# A nanobody against a chytrid COX assembly protein

The starting design is a nanobody that rests its CDR2 and CDR3 loops against a COX assembly mitochondrial protein from Chytridiomycetes.

Target sequence: MSALKQPPAPAVAASSEDSTLPPYFPLKLRKCAQVADTFFACFEKESFPNGDPAVGRKAVATCAEPLAAYKACMEKFVGPRAERR

Starting nanobody: QVQLQESGGGLVQAGGSLRLSCAASGRTDSISTMGWFRQAPGKEREFVAAITWRFGFTKYVDSVKGRFTISRDNSKNTVYLEMNSLKPEDTAVYYCGARGGIGYIVLDEDDYDYWGQGTQVTVSS

Co-folded model of the target and the binder:
């Protein structure tokens, strides 16, 4: 599944919580480099396949704090629902 | 060291299609993102599309959305750009770029570490 070039909103992040991947994921703007690097390092580590089919959903939940910081910075420039660039 | 080799450029009529390829060699295990940029005469190099290696997430510049498709073949260390409904304004030298580190997408050419020599795409009306 990770081979899809346009993932839908990741099925693993379809919770009612605000821990969903934004539509501009995985874009990193230089203006947000610090918070983006923190989130993406967490996400890549926690989403590594381990036999659990829920690993991606758990990665989003585990990385919720850095995800929120990433969103807060990026939304200053691209908007919360825009898929730009 | 990573070496990138583009191919597939050429002359095509407006409305036509081309498929570009970019083959990576050398220390390809360090690549996390590959992308395509283009440079028309007298213009700056602009982002066209990119794909993350591990998960295959993609981004496109707005002017090519719905017409161009980026894809990858991990077994061949190759990315492709399928270009459909080509327009004269798509005429440019197309460059393949690659970067290592964290698998996110960046739009600035200065954030890509390796480049190919470019392949010319010319779209005649």
């Amino acid at each position: 599944m990770s081979a899809l070039k346009q993932p839908p909103a990741p099925a693993v992040a379809a919770s009612s919580e605000d821990s969903t991947l934004p539509p501009y994921f995985p874009l990193k703007l230089r203006k947000c480099a610090q918070v983006a690097d923190t989130f993406f390092a967490c996400f890549e580590k926690e989403s590594f396949p381990n036999g659990d089919p829920a690993v991606g959903r758990k990665a989003v939940a585990t990385c919720a704090e850095p995800l929120a910081a990433y969103k807060a910075c990026m939304e200053k420039f691209v908007g919360p629902r825009a898929e730009r660039r | 060291q990573v070496q990138l080799q583009e191919s597939g450029g050429g002359l095509v009529q407006a409305g036509g299609s081309l498929r570009l390829s970019c083959a990576a060699s050398g220390r390809t295990d360090s690549i996390s993102t590959m992308g395509w940029f283009r440079q028309a005469p007298g213009k700056e190099r602009e982002f066209v599309a990119a794909i993350t290696w591990r998960f295959g997430f993609t981004k496109y510049v707005d002017s090519v959305k719905g017409r161009f498709t980026i894809s990858r073949d991990n077994s061949k260390n190759t990315v492709y750009l399928e270009m459909n409904s080509l327009k004269p304004e798509d005429t440019a030298v197309y460059y393949c770029g690659a970067r290592g580190g964290i698998g996110y997408i960046v739009l600035d050419e200065d954030d890509y570490d390796y480049w190919g020599q470019g392949t010319q795409v010319t779209v005649s009306s």

Residues are numbered sequentially along each chain, not by an antibody scheme. The nanobody's CDR3 runs along the target loop from P26 to R30 and reaches a helix bearing D37, F40 and E44. CDR2 touches target F25 and P26 on one side and E44, S47 and F48 on the other, while framework K65 hydrogen-bonds to the backbone of target E83.

All structures and outcomes here are predictions, with no measurement of affinity behind them. Each candidate changes the nanobody, and is built on and compared with the running best.

## F to Y at position 57

With Y replacing F57 in CDR2, the modelled interface is about as good as before. The phenylalanine lies against target F25 and P26. Tyrosine keeps the ring and adds a hydroxyl, but the candidate's pose is too uncertain to show what either touches. F57 stays.

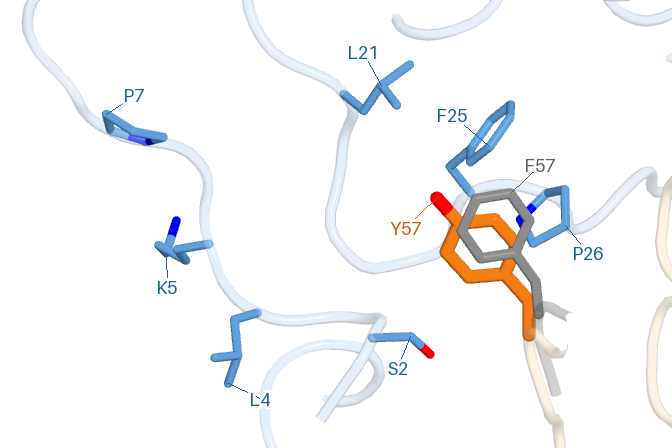
F to Y at position 57 near target F25 and P26, with the old side chain gray, the new one orange and target residues blue. Only one of the repeated predictions is pictured each time, with dashes for its possible hydrogen bonds; the text goes by what most predictions agree on, which may be fewer bonds.

## Y to H at position 104

When Y104 in CDR3 becomes H, the modelled interface deteriorates. The tyrosine packs against target K28 and F40 and hydrogen-bonds to K28 and D37. The shorter histidine may be unable to span these partners, though no reliable pose confirms this. Y104 is kept.

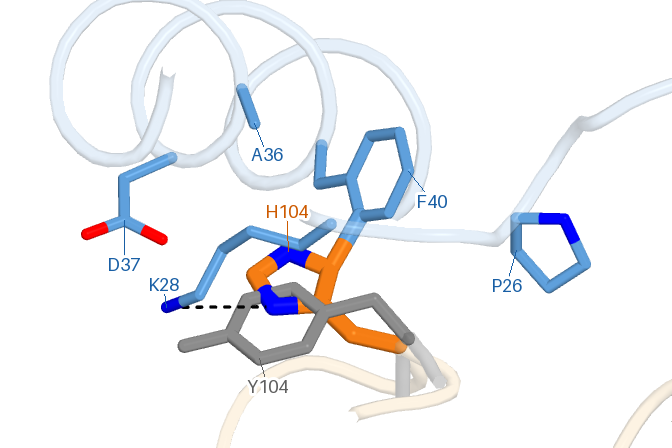
Y to H at position 104, with target K28, D37 and F40.

## I to D at position 102 and D to E at position 111

This candidate puts D at 102 and E at 111, both in CDR3, and the modelled interface deteriorates. I102 rests on target D37 and F40, while D111 forms a salt bridge with target R30. A carboxylate beside D37 could be repelled, but the pose is uncertain and the two effects cannot be separated. Neither change is kept.

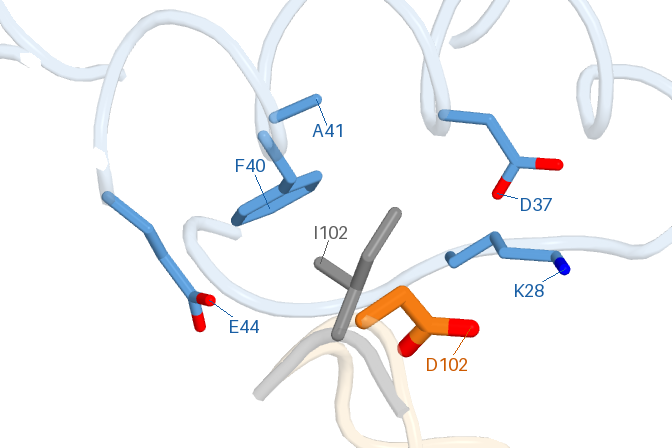
I to D at position 102, laid onto the earlier pose, near target D37, F40 and E44.

## R to T at position 54

Replacing R54 in CDR2 with T leaves the modelled interface roughly level. The arginine hydrogen-bonds to the backbone of target E44 and packs against F48. The pose shifts and the short threonine finds no lasting partner, which suggests that those contacts are dispensable here. R54 remains.

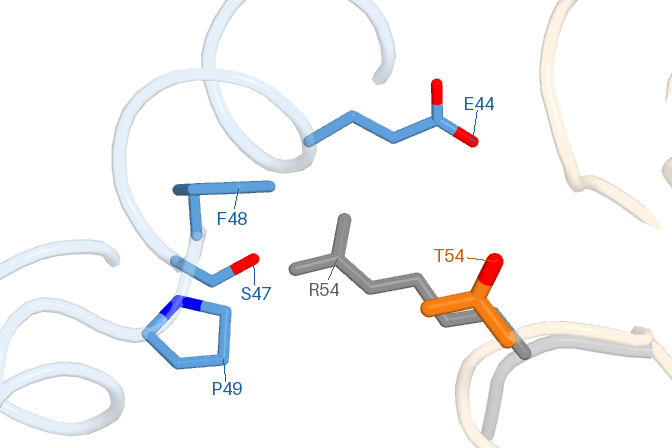
R to T at position 54, with target E44, S47 and F48.

## D to E at position 108

The modelled interface improves when D108 in CDR3 becomes E. The aspartate both packs against target R30 and forms a salt bridge with it. Glutamate carries the same charge farther out, and in the shifted pose it keeps only the packing, so the contacts do not explain the gain. This candidate becomes the running best.

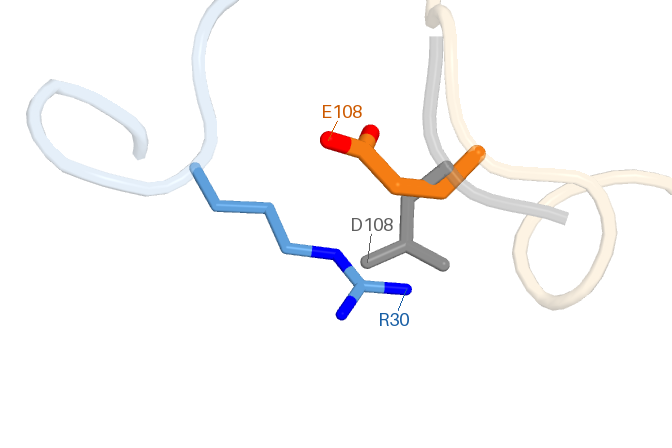
D to E at position 108, beside target R30.

## I to T at position 105 and E to D at position 108

With T at 105 in CDR3 and D restored at 108, the modelled interface deteriorates sharply. I105 pairs its backbone with those of target P26 and K28 and packs on P26, while E108 lies against target R30. No dependable pose emerges. Since the starting design holds a pose with D108, the smaller, polar threonine is the likely disturbance. Both changes are dropped.

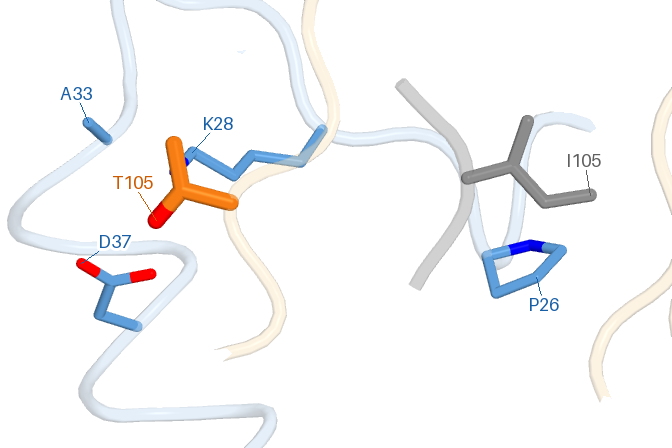
I to T at position 105, laid onto the earlier pose, near target P26 and K28.

## R to Y at position 54 and G to D at position 103

Introducing Y at 54 and D at 103 makes the modelled interface deteriorate greatly. R54 and the backbone of CDR3's G103 both hydrogen-bond to target E44. Aspartate would bring negative charge toward that glutamate and restrict a flexible backbone, but without a trustworthy pose or separate tests, either change could be responsible. The running best stands.

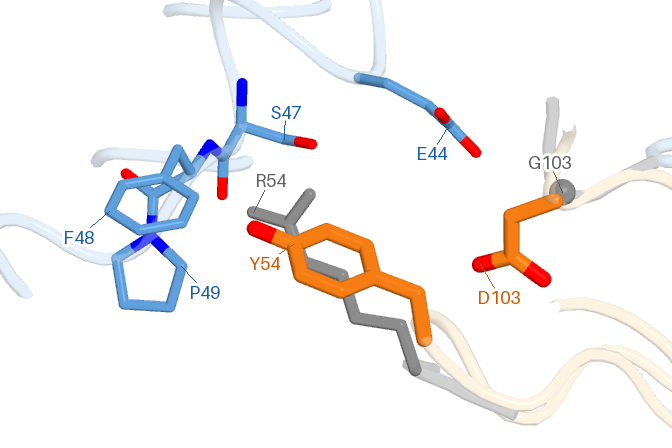
R to Y at position 54 and G to D at position 103, laid onto the earlier pose, near target E44 and F48.

## I to M at position 105

On changing I105 to M alone, the modelled interface deteriorates severely, and the pose becomes uncertain. Methionine is hydrophobic too, but flexible and unbranched. Isoleucine's branching near the backbone favors an extended chain, which may support the pairing with target P26 and K28. I105 is retained.

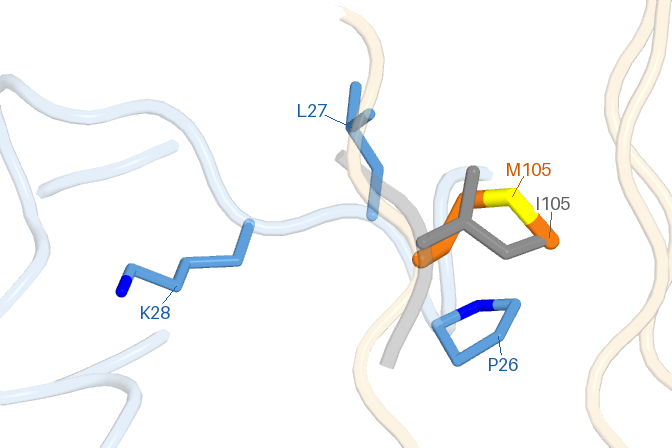
I to M at position 105, laid onto the earlier pose, with target P26, L27 and K28.

## Y to F at position 104

F in place of Y104 causes the modelled interface to deteriorate. Phenylalanine keeps the ring that packs on target K28 and F40 but lacks the hydroxyl. The new contacts are uncertain, yet the result suggests that tyrosine's hydrogen bonding matters alongside its ring. The change is discarded.

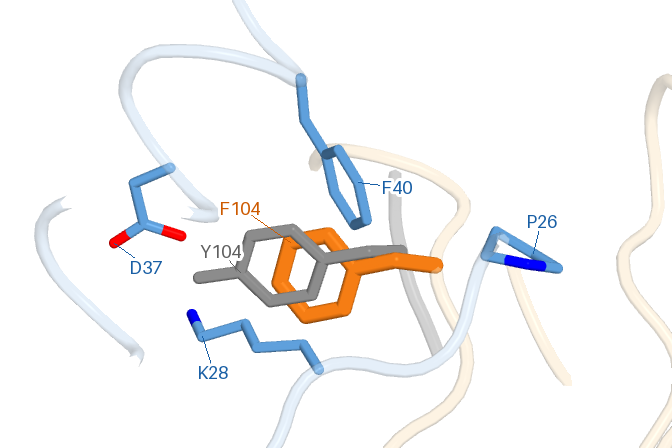
Y to F at position 104, among target K28, D37 and F40.

## I to D at position 102 and E to T at position 108

Combining D at 102 with T at 108, this candidate sees the modelled interface deteriorate steeply. In the running best, I102 touches target F40 and E108 touches target R30. The pair adds charge beside an aromatic ring and removes it beside an arginine. Either could hurt, and the pose is unresolved. Neither is carried forward.

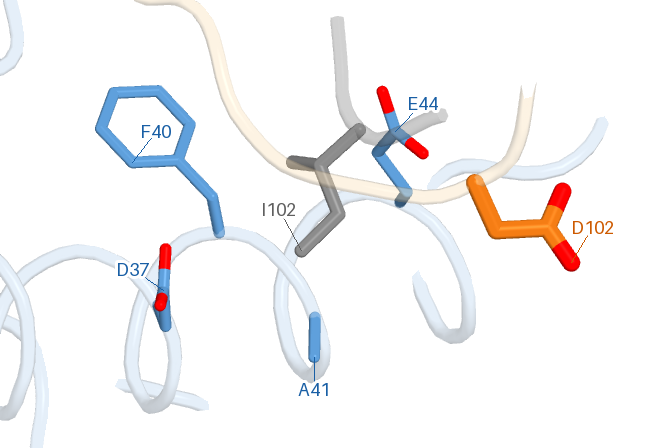
I to D at position 102, laid onto the earlier pose, beside target D37 and F40.

## R to K at position 54 and Y to R at position 104

With K at 54 and R at 104, the modelled interface deteriorates badly, leaving no reliable pose. Lysine preserves the charge of R54 near target E44 and F48. Arginine at 104 gives up the ring on target F40 and would bring positive charge toward K28. That seems the costlier change, but it is not isolated, and both are dropped.

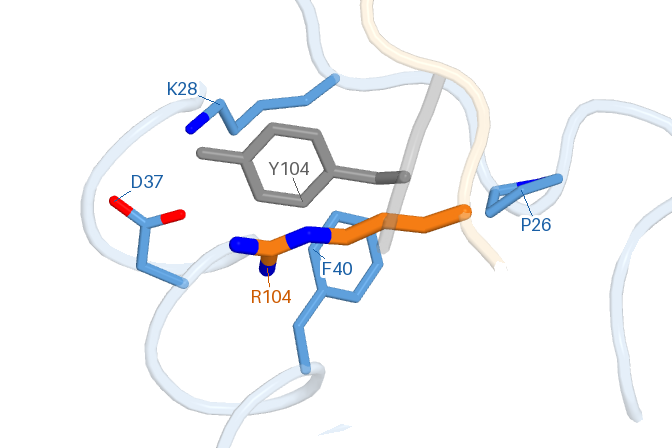
Y to R at position 104, near target K28, D37 and F40.

## D to E at position 111

Changing D111 to E, this time by itself, improves the modelled interface. The aspartate bridges to target R30 only. In a shifted pose, the longer glutamate forms salt bridges with both K28 and R30 and packs against R30, while nanobody D110 also gains a bridge to R30. Extra reach plausibly lets the acidic stretch engage this basic loop more fully. E111 joins E108 in the running best.

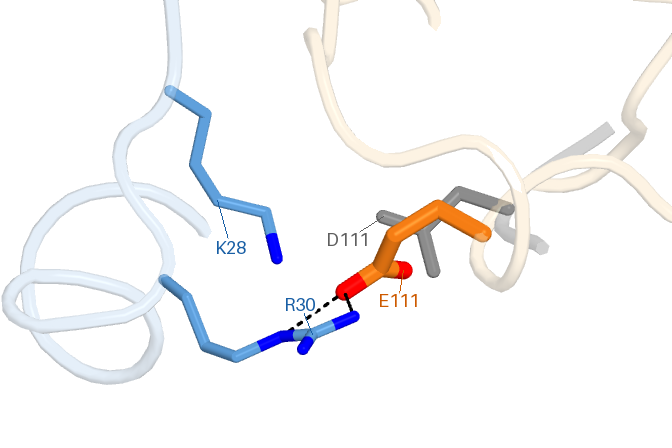
D to E at position 111, with target K28 and R30.

## I to W at position 105 and E to Q at position 111

The modelled interface deteriorates heavily with W at 105 and Q at 111. Tryptophan may crowd the place where I105 pairs with target P26 and K28, and neutral glutamine cannot keep the salt bridges of E111 to target K28 and R30. The pose is uncertain and the loss cannot be apportioned. The running best is unchanged.

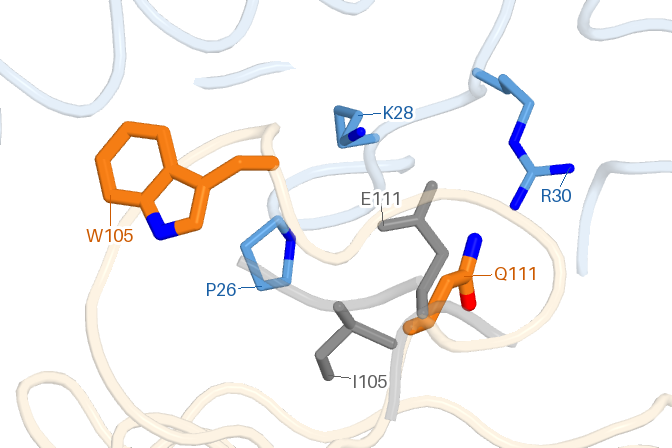
I to W at position 105 and E to Q at position 111, laid onto the earlier pose, near target P26, K28 and R30.

## I to L at position 102

When L replaces I102, the modelled interface improves. Isoleucine packs against target D37 and F40, and leucine, branching farther from the backbone, also reaches A41 and E44. The pose shifts and nanobody Y104 loses its hydrogen bond to target D37. An easier fit against the helix may outweigh that loss. L102 is carried forward.

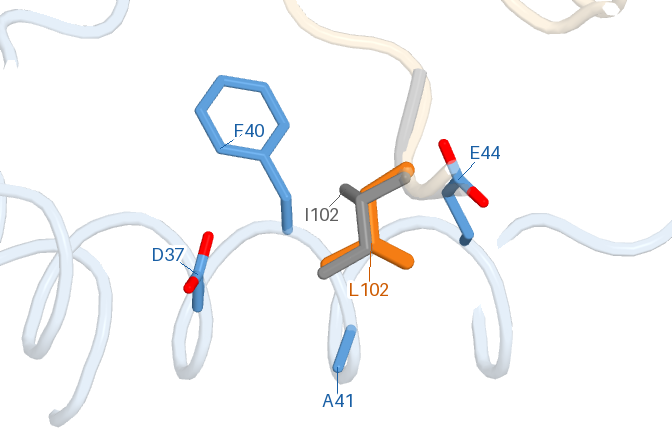
I to L at position 102, with target D37, F40, A41 and E44.

## Y to G at position 104

Reducing Y104 to G makes the modelled interface deteriorate drastically. The hydrogen bond and packing with target K28 vanish, and glycine only grazes P26 and F40. As the pose shifts, nanobody F55 gains contact with target E44, but L102 leaves target F40, G103 loses its bond to E44, and nanobody R99 approaches the like-charged K28. The tyrosine appears to position its neighbors, and it stays.

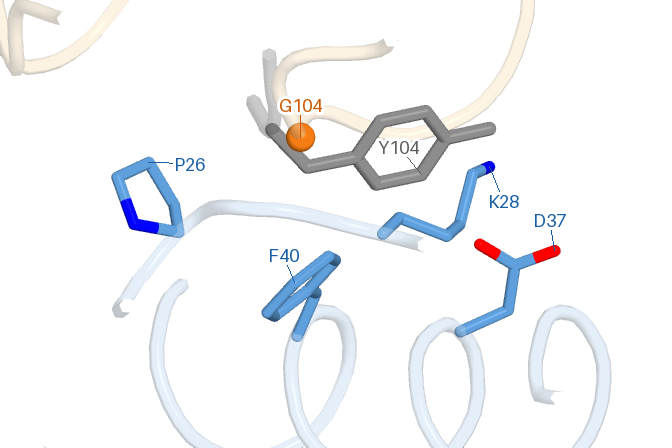
Y to G at position 104, near target P26, K28 and F40.

## I to L at position 105

With L substituted for I105, the modelled interface deteriorates. Leucine keeps the backbone pairing and the packing on target P26, and adds contact with L27. Nanobody R54 gains a hydrogen bond to the backbone of target S47, and Y104 regains its bond to D37. These contacts do not account for the decline, though isoleucine's shape may suit the extended chain better. I105 remains.

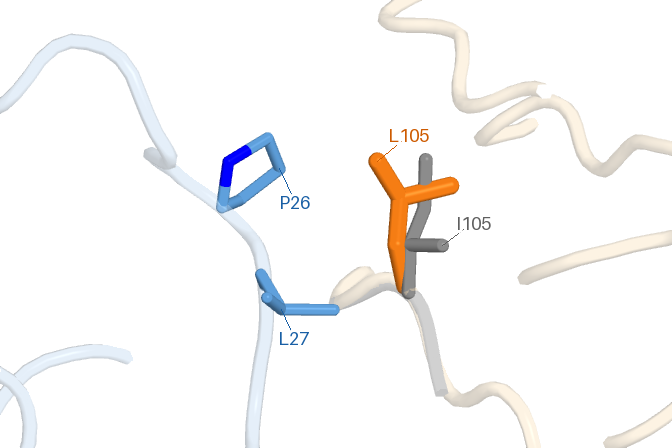
I to L at position 105, beside target P26 and L27.

## L to A at position 102 and V to T at position 106

Placing A at 102 and T at 106 in CDR3 improves the modelled interface. Alanine retains leucine's contacts with target F40 and E44 but gives up D37 and A41. Threonine only brushes target K28, on which valine packs. Meanwhile nanobody R54 gains hydrogen bonds to target S47 and packs on P49. A smaller residue at 102 may let CDR2 settle closer, but neither change can be credited alone. Both enter the running best.

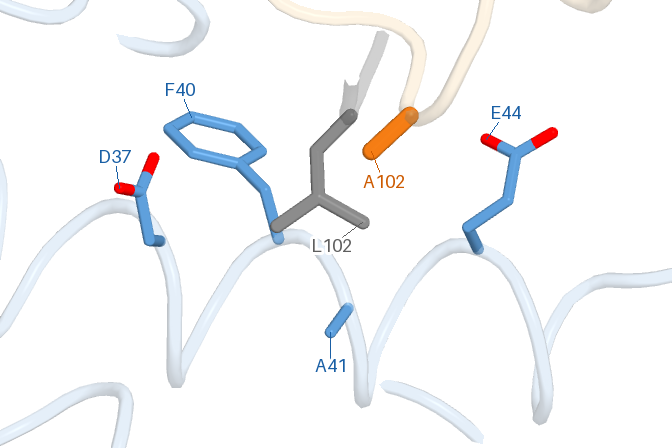
L to A at position 102, with target D37, F40, A41 and E44.

## Y to Q at position 104

Exchanging Y104 for Q makes the modelled interface deteriorate markedly, with no dependable pose. Glutamine can hydrogen-bond, as tyrosine does to target K28, but has no ring to lay against K28 and F40. Polarity alone seems insufficient, and Y104 is kept.

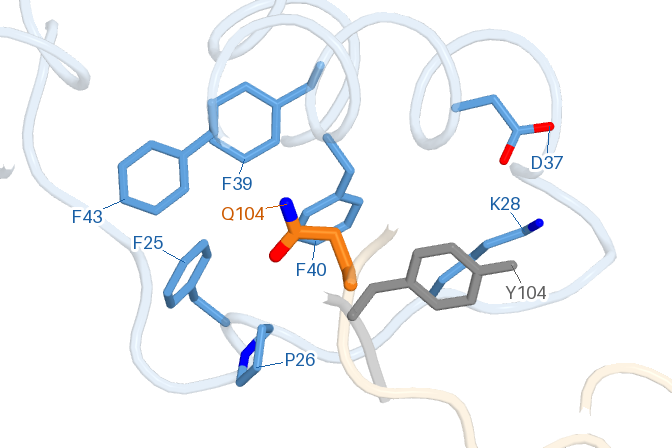
Y to Q at position 104, laid onto the earlier pose, near target K28, D37 and F40.

## The resulting design

The best design overall carries I to A at position 102, V to T at position 106, D to E at position 108 and D to E at position 111. Its modelled interface is confidently predicted and improves greatly on the start.

Final nanobody: QVQLQESGGGLVQAGGSLRLSCAASGRTDSISTMGWFRQAPGKEREFVAAITWRFGFTKYVDSVKGRFTISRDNSKNTVYLEMNSLKPEDTAVYYCGARGGAGYITLEEDEYDYWGQGTQVTVSS

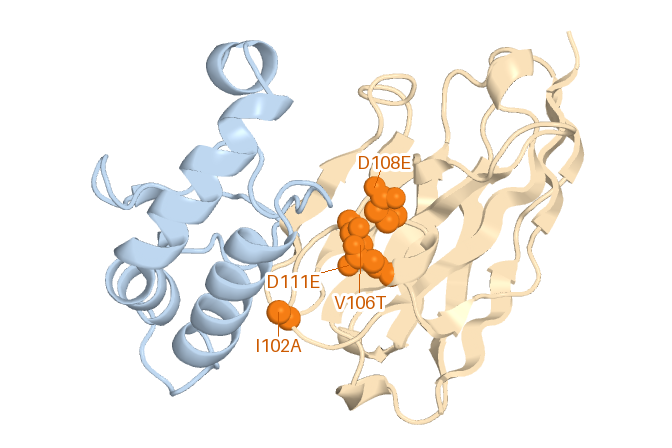
The whole final complex, with the target pale blue, the nanobody pale orange and side chains that differ from the start as orange spheres.

## What this target wants from a binder

The predictions favor tyrosine at nanobody position 104, offering both a ring for target K28 and F40 and a hydroxyl for hydrogen bonding. They favor isoleucine at 105, where the backbone pairs with target P26 and K28. Every candidate that replaces either residue fares worse, even with a close chemical relative.

Facing the target's basic loop, the predictions favor acidic side chains, with glutamate preferred to aspartate at 108 and 111. In the final model, nanobody E108, D110 and E111 all form salt bridges with target R30, and E111 also reaches K28. Nanobody L107 packs on target L27.

Against the helix, they favor a nonpolar residue at 102, either leucine or, together with T106, alanine. Beside it, G103 hydrogen-bonds through its backbone to target E44.

CDR2 appears more tolerant, since T at 54 and Y at 57 make little difference early on. In the final model, its R54 engages target E44, S47, F48 and P49, F55 packs on target F43 and S47, and F57 covers target F25 and P26.

Above all, the predictions argue against altering Y104 or I105. More tentatively, because these changes occur only in pairs, they argue against aspartate at 102 or 103, near the helix's own acids, and against neutralizing 108 or 111.